The target is the general stress protein of Fundicoccus ignavus.

Target sequence: MSEEKELTREAHVEKVRQLIKDSEIALLTTVTPDGLETRPMVTQEIEFDGDLWFFTLKDTAKVTEIQENPAVNVGYVHKSKSFVSIRGVAEVVEDTDKKEELWNKAYEAIFDVDANDPTLILLKVLVQSVEYWEAGSIVKSAFNIARKLLINDAETEFGTNATVELDV

Starting nanobody, numbered sequentially along the chain: QVQLQESGGGLVQAGGSLRLSCAASGSIDSNDPMGWYRQAPGKQRELVAVIGSYSTNYADSVKGRFTISRDNAKNTVYLQMDSLRPEDTAVYYCNAYSADGPYPLYWGQGTQVTVSS

Backbone model:
């Protein structure tokens, strides 16, 4: 029987934050009518409670897919051979102040827009569940983050705060 | 799916010039952003220049000395390097970015630039 809550939720969040920060590149998976689709993204910020932020262009397939079904997975593969799998809910965020806060000057050439262009948007992923594997360990760690979301104008609570250590 | 081939590196004296070329082939859109990175021995790889459809951006350390340009008919990106300094010595890598975001998706094999004092 595995021991529950060996680490605090805060300790798990901090471990994942470090793995994500060192990985730089995310794999974002969205639900489409034809199945699951994945593309690389650059994580801009990880907030204290595990929210993730990404820049993208408004008129891309991933934005339409998220608006139709907000369920996503975000994966990270760390250079040390650690791995993170995140289940969450994505939302499109149009927030000029947040875009300016996260802006990198190189993005002007890459996206062909300035920071205030309305076609440049943010995706926010509200993290619900995290699983991760640390390098050299056969033990997977997992935890959940409780969230409240509006779905079809109804408030719905997702997730529970739990930690499991598994032998593999 | 996309191949990038750099050329034009070599040995040059300080104050000299070199022009790097990066030929792209495969399934690349002529409007996809492309760039140059460099990595000196024992250092992390750093961005040098990026060219999109309408604009360019340069690292502060090369601004005014290096010029990025592209020839869409040839699917080729150039880095004109003038007033070279010994600290510009590095392996220079061409890259192409993801259409969806700022991820440098494709890389060339690199070309060595050595600037002697």
């Amino acid at each position: 029987m595995s021991e529950e809550k060996e680490l605090t939720r805060e300790a798990h969040v901090e471990k994942v934050r470090q793995l994500i920060k060192d990985s730089e590149i995310a794999l974002l998976t969205t639900v489409t009518p034809d199945g699951l689709e994945t593309r690389p993204m650059v994580t801009q910020e990880i907030e204290f409670d595990g929210d993730l932020w990404f820049f993208t262009l408004k008129d891309t397939a991933k934005v339409t897919e998220i608006q139709e079904n907000p369920a996503v997975n975000v994966g990270y593969v760390h250079k040390s051979k650690s791995f993170v799998s995140i289940r969450g809910v994505a939302e499109v965020v149009e927030d000029t102040d947040k875009k300016e806060e996260l802006w990198n000057k190189a993005y002007e050439a890459i996206f062909d827009v300035d920071a205030n262009d309305p076609t440049l948007i943010l995706l926010k992923v509200l993290v619900q569940s995290v699983e991760y594997w640390e390098a050299g360990s056969i033990v997977k760690s997992a935890f959940n983050i409780a969230r409240k979301l509006l779905i079809n104008d109804a408030e719905t609570e997702f997730g529970t705060n739990a930690t499991v250590e598994l032998d593999v | 799916q996309v191949q990038l081939q750099e050329s034009g590196g070599g040995l040059v004296q300080a104050g000299g010039s070199l022009r790097l070329s990066c030929a792209a082939s495969g399934s690349i859109d002529s409007n996809d952003p492309m760039g140059w990175y460099r990595q000196a021995p024992g250092k992390q790889r750093e961005l040098v220049a990026v060219i999109g459809s309408y604009s360019t951006n340069y690292a502060d350390s090369v601004k005014g000395r290096f010029t990025i340009s592209r020839d869409n008919a040839k699917n080729t990106v150039y880095l004109q390097m003038d007033s070279l300094r010994p600290e510009d010595t590095a392996v220079y890598y061409c890259n192409a970015y993801s259409a969806d975001g700022p991820y440098p998706l494709y890389w060339g094999q690199g070309t060595q630039v050595t600037v002697s004092s």

All structures and outcomes here are computed predictions, with nothing measured in a lab.

## Step 1: Y97F and D100K

What happens when the binder's CDR3 loses a hydroxyl through Y97F and reverses a charge through D100K?

The pair scores below the starting design and is dropped. Neither design is placed reliably on the target, so contacts cannot explain the result.

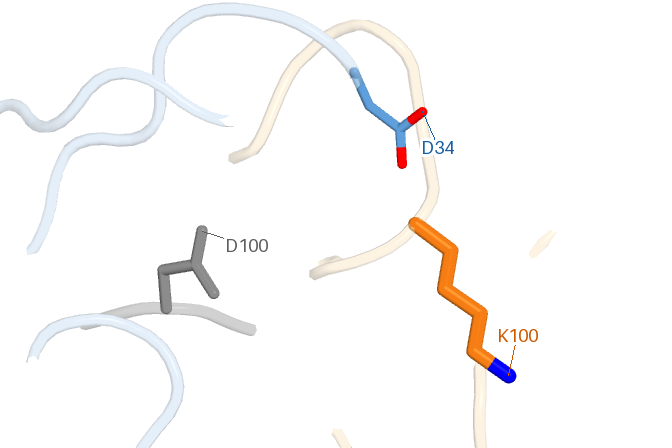
D100K near target Asp34, with the old binder laid onto the new pose, the old side chain gray, the new one orange and the target blue. These views use one predicted model apiece and draw its polar contacts as dashes; a bond that most other predictions lack is treated as absent in the text.

## Step 2: Y103F

How does Y103F, which removes a different CDR3 hydroxyl, fare?

The calculation disfavors it, and Tyr103 stays. The binding mode is uncertain with either ring.

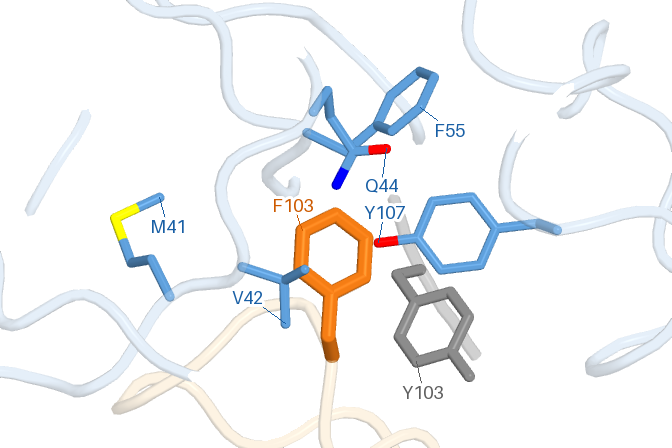
Y103F with target Met41, Val42 and Tyr107, the old binder overlaid on the new pose.

## Step 3: G101M and Y103D

What follows when G101M adds a hydrophobic side chain to CDR3 and Y103D trades a ring for an acid?

Predicted affinity falls relative to the start, and neither mutation is kept. Their effects cannot be separated, and there is no dependable pose to interpret.

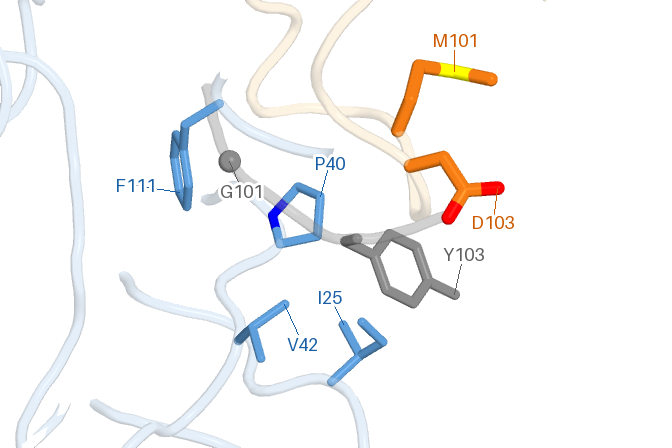
G101M and Y103D with target Ile25, Pro40, Val42 and Phe111.

## Step 4: Y103R

What does a positive charge in CDR3, from Y103R, do?

It scores below the start and is discarded. Where the arginine would meet the target is unresolved.

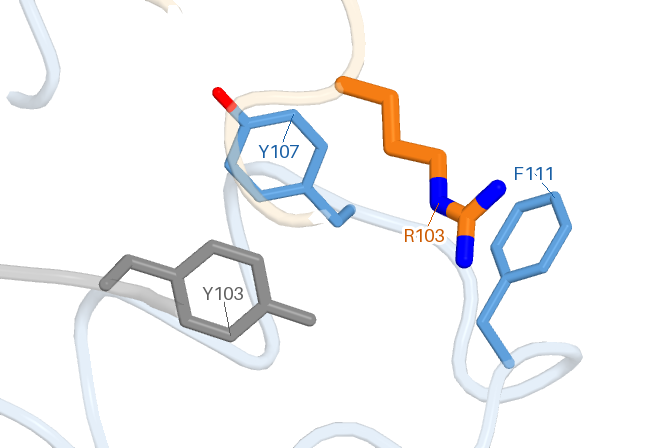
Y103R with target Tyr107 and Phe111, the old binder superimposed on the new pose.

## Step 5: Y97K

How does the calculation treat Y97K, which replaces a CDR3 ring with a flexible, charged chain?

The mutation is disfavored, leaving the start as the best design so far. The modelled complex is too uncertain to suggest why.

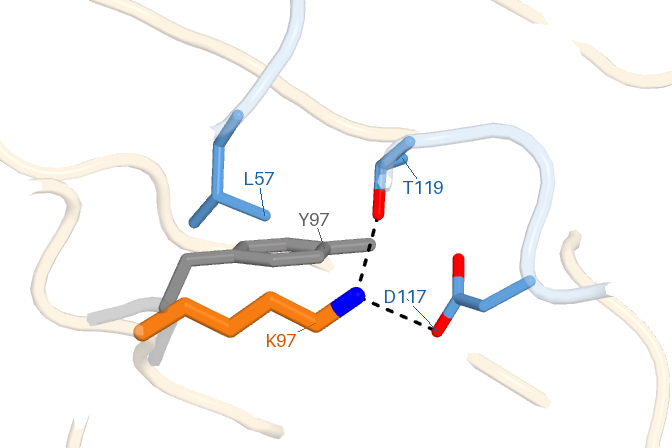
Y97K with target Leu57, Asp117 and Thr119, the old binder aligned to the new pose.

## Step 6: N57Y

What comes of N57Y, which swaps a small amide in CDR2 for an aromatic ring?

Predicted affinity rises sharply, and N57Y is carried forward. The binder now has a credible pose, with its Tyr57 against Lys105 and Ala106 in a target helix. A broad ring probably covers the lysine's hydrocarbon stem and the alanine's methyl better than asparagine could.

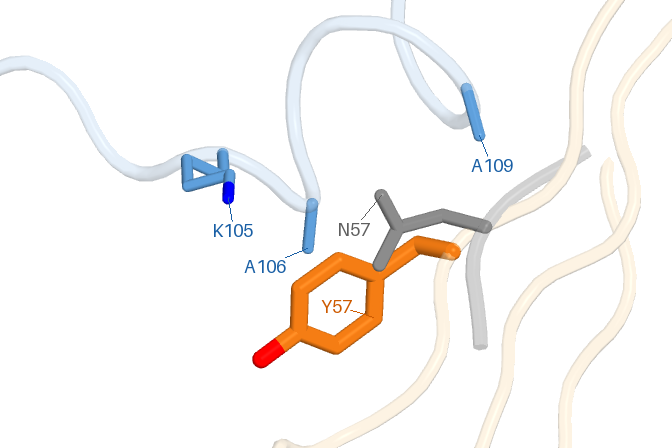
N57Y with target Lys105, Ala106 and Ala109.

## Step 7: P33Y and Y97Q

How does the design respond to P33Y in CDR1 together with Y97Q in CDR3?

It scores far below the best design so far, and both mutations are dropped. Binder Pro33 and Tyr97 both rest on target Ile110 beforehand, whereas the variant has no reliable placement. Tyrosine may crowd position 33, or glutamine may cover the isoleucine poorly, but this step cannot tell which.

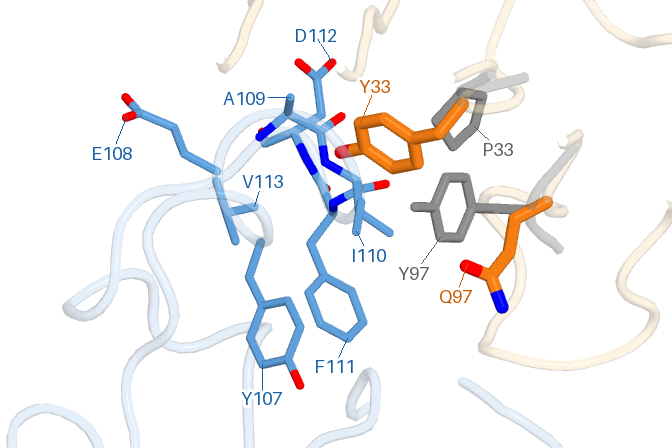
P33Y and Y97Q around target Ala109, Ile110 and Phe111, the variant laid onto the earlier pose.

## Step 8: Y103F

With Tyr57 in the binder, what does Y103F do?

Predicted affinity is essentially unchanged, so tyrosine is retained. Both rings touch target Ile25 and Pro40. Phenylalanine also reaches Val42, and binder Lys63 no longer sits near the like charge of target Lys105, yet these shifts bring no clear net gain.

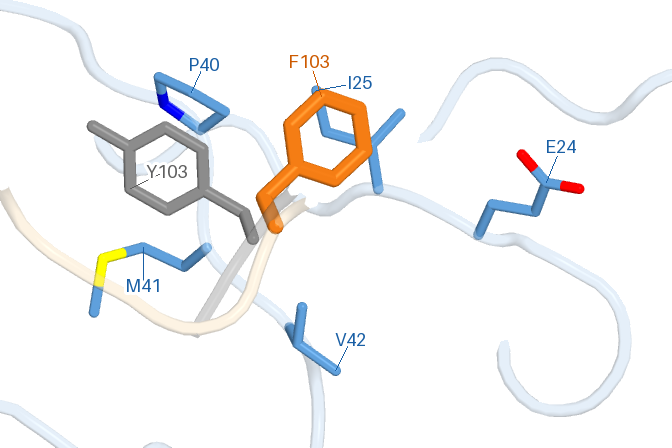
Y103F with target Ile25, Pro40 and Val42.

## Step 9: D100L

What is the effect of D100L, which makes an acidic CDR3 position hydrophobic?

The calculation strongly disfavors it, and Asp100 stays. The aspartate lies against target Thr60 and forms a salt bridge with Lys62. Leucine cannot pair with that charge, which may be why the variant has no well-defined pose.

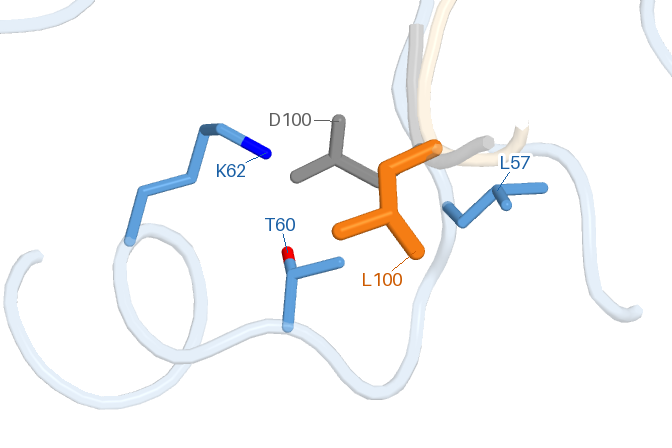
D100L with target Leu57, Thr60 and Lys62.

## Step 10: S53A and P102R

How do S53A in CDR2 and P102R in CDR3 fare together?

They score far above the best design so far, and both are kept. Binder residue 53 only grazes target Asp112, before and after. Pro102 contacts target Val42, Tyr107 and Phe111, while Arg102 lies along Ile110 and Phe111 and hydrogen-bonds to the Ile110 backbone. Binder Asp100 also gains packing and a salt bridge with target Arg39, plus a backbone hydrogen bond to Lys62.

Arginine's long stem and hydrogen-donating tip seem to suit this site, though neither mutation is tested alone.

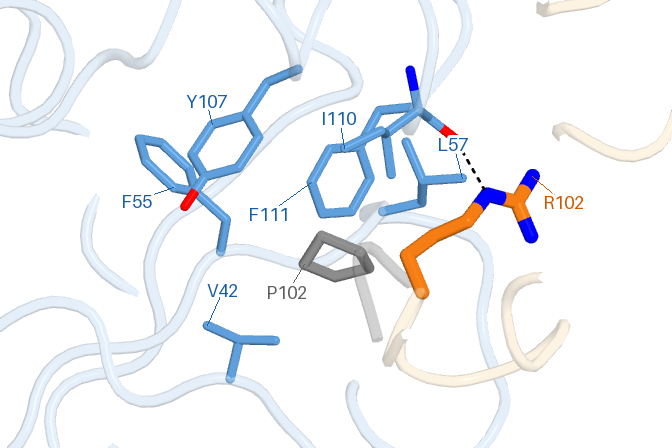
P102R with target Val42, Tyr107, Ile110 and Phe111.

## Step 11: G101S

What happens when G101S gives a CDR3 glycine a small polar side chain?

Predicted affinity rises, and the mutation is carried forward. Glycine hardly reaches target Pro40 and Met41, but serine hydrogen-bonds to the Pro40 backbone and rests against Met41. Binder Ser55 also meets target Glu108. These gains apparently outweigh the packing lost between binder Asp100 and target Arg39, and between binder Tyr103 and target Glu24.

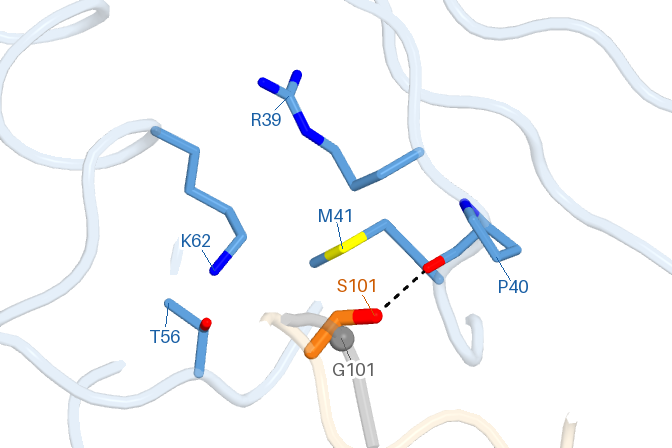
G101S with target Arg39, Pro40 and Met41.

## Step 12: Y103F

Next to Ser101 and Arg102 in the binder, how does Y103F compare?

It scores about level with the best design so far and is not adopted. Phenylalanine gives up tyrosine's hydrogen bond to the target's Glu24 backbone, keeps Pro40, Met41 and Val42, and adds Ile25. Elsewhere, binder Tyr54 meets target Asp112, while binder Ser55 leaves Glu108. The hydroxyl appears dispensable here.

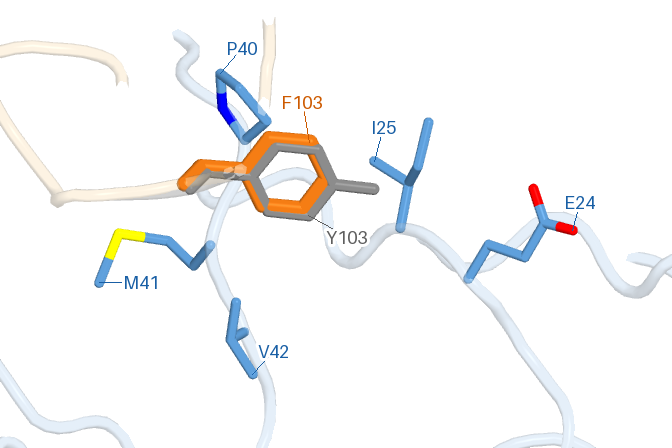
Y103F with target Glu24, Ile25, Pro40, Met41 and Val42.

## Step 13: Y103L

What if Y103L puts a branched aliphatic side chain in place of that ring?

Predicted affinity falls steeply, so Tyr103 remains. Leucine touches target Ile25, Pro40 and Val42 but loses Met41 and the Glu24 hydrogen bond. Since phenylalanine loses that bond without cost, the missing flat ring and its reach to Met41 are the likelier cause.

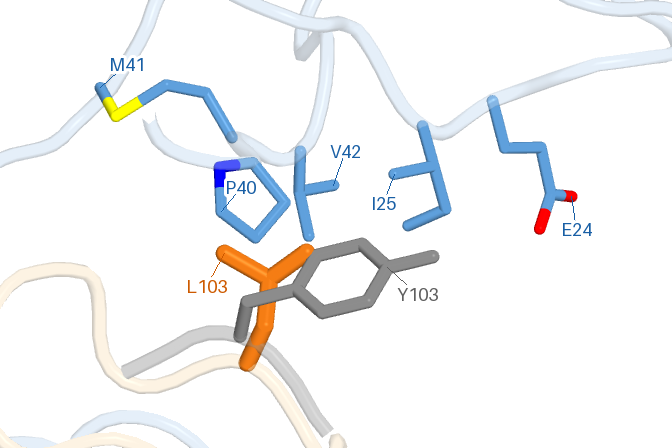
Y103L with target Ile25, Pro40, Met41 and Val42.

## Step 14: Y97F

What does the CDR3 mutation Y97F do on its own?

The calculation shows no clear preference, and Tyr97 is left in place. Either ring sits against target Ile110, suggesting that this contact depends little on the hydroxyl.

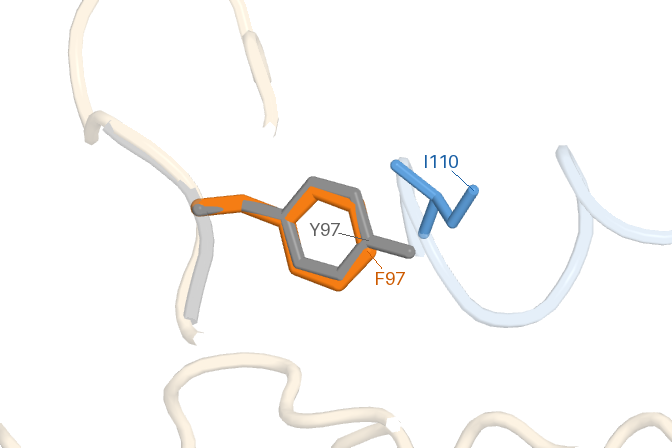
Y97F with target Ile110.

## Step 15: Y103Q

How does a polar amide in CDR3, from Y103Q, fare?

It is heavily disfavored by the calculation and set aside. Glutamine still contacts target Pro40, Met41 and Val42, and hydrogen-bonds to the backbone of Val42 instead of Glu24. Binder Arg102 gains a salt bridge with target Asp112, and binder Leu105 reaches Pro40. However, binder Ser55 loses target Glu108, and Asp100 loses its backbone hydrogen bond to target Lys62.

This mixed exchange does not explain so large a drop, but the result fits a preference for an aromatic ring.

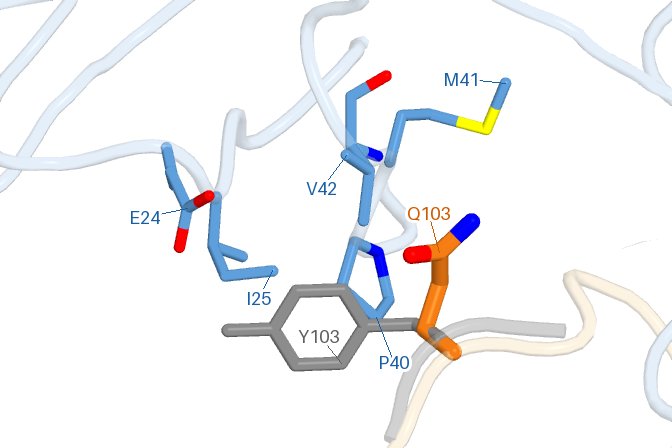
Y103Q with target Glu24, Pro40, Met41 and Val42.

## What this target wants

The best design overall comes from step 11. It carries S53A, N57Y, G101S and P102R, scores far above the start and has a confidently predicted interface.

Final sequence: QVQLQESGGGLVQAGGSLRLSCAASGSIDSNDPMGWYRQAPGKQRELVAVIGAYSTYYADSVKGRFTISRDNAKNTVYLQMDSLRPEDTAVYYCNAYSADSRYPLYWGQGTQVTVSS

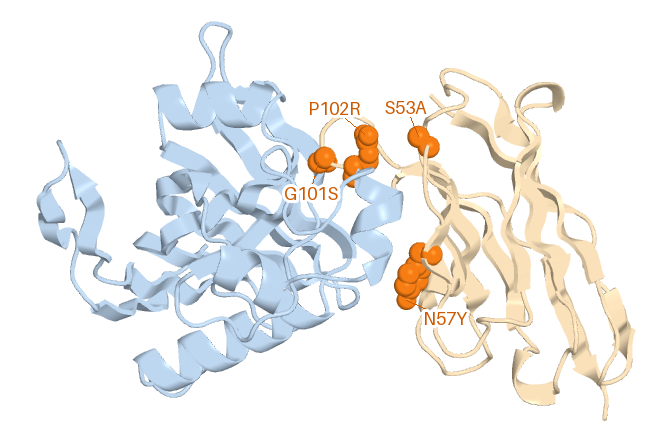
The whole final complex, with the target pale blue, the binder pale orange and side chains that differ from the start as orange spheres.

In CDR2, the predictions favor tyrosine at binder position 57, against target Lys105 and Ala106. Framework Asp60 forms a salt bridge with the same lysine. Binder Pro33, Val50 and an aromatic residue at 97 gather around target Ile110, and binder Ala53 makes a backbone hydrogen bond to target Asp112.

In CDR3, they favor an acid at 100 for target Arg39 and Lys62, and a small hydrogen-bond donor at 101 for the Pro40 backbone. Arginine at 102, favored together with Ala53, engages target Ile110 and Phe111. At binder position 103, tyrosine and phenylalanine serve about equally over target Pro40, Met41 and Val42.

The predictions argue against leucine at 100, leucine or glutamine at 103, and P33Y combined with Y97Q. Once the pose is established, removing the hydroxyl at 97 or 103 makes little computed difference.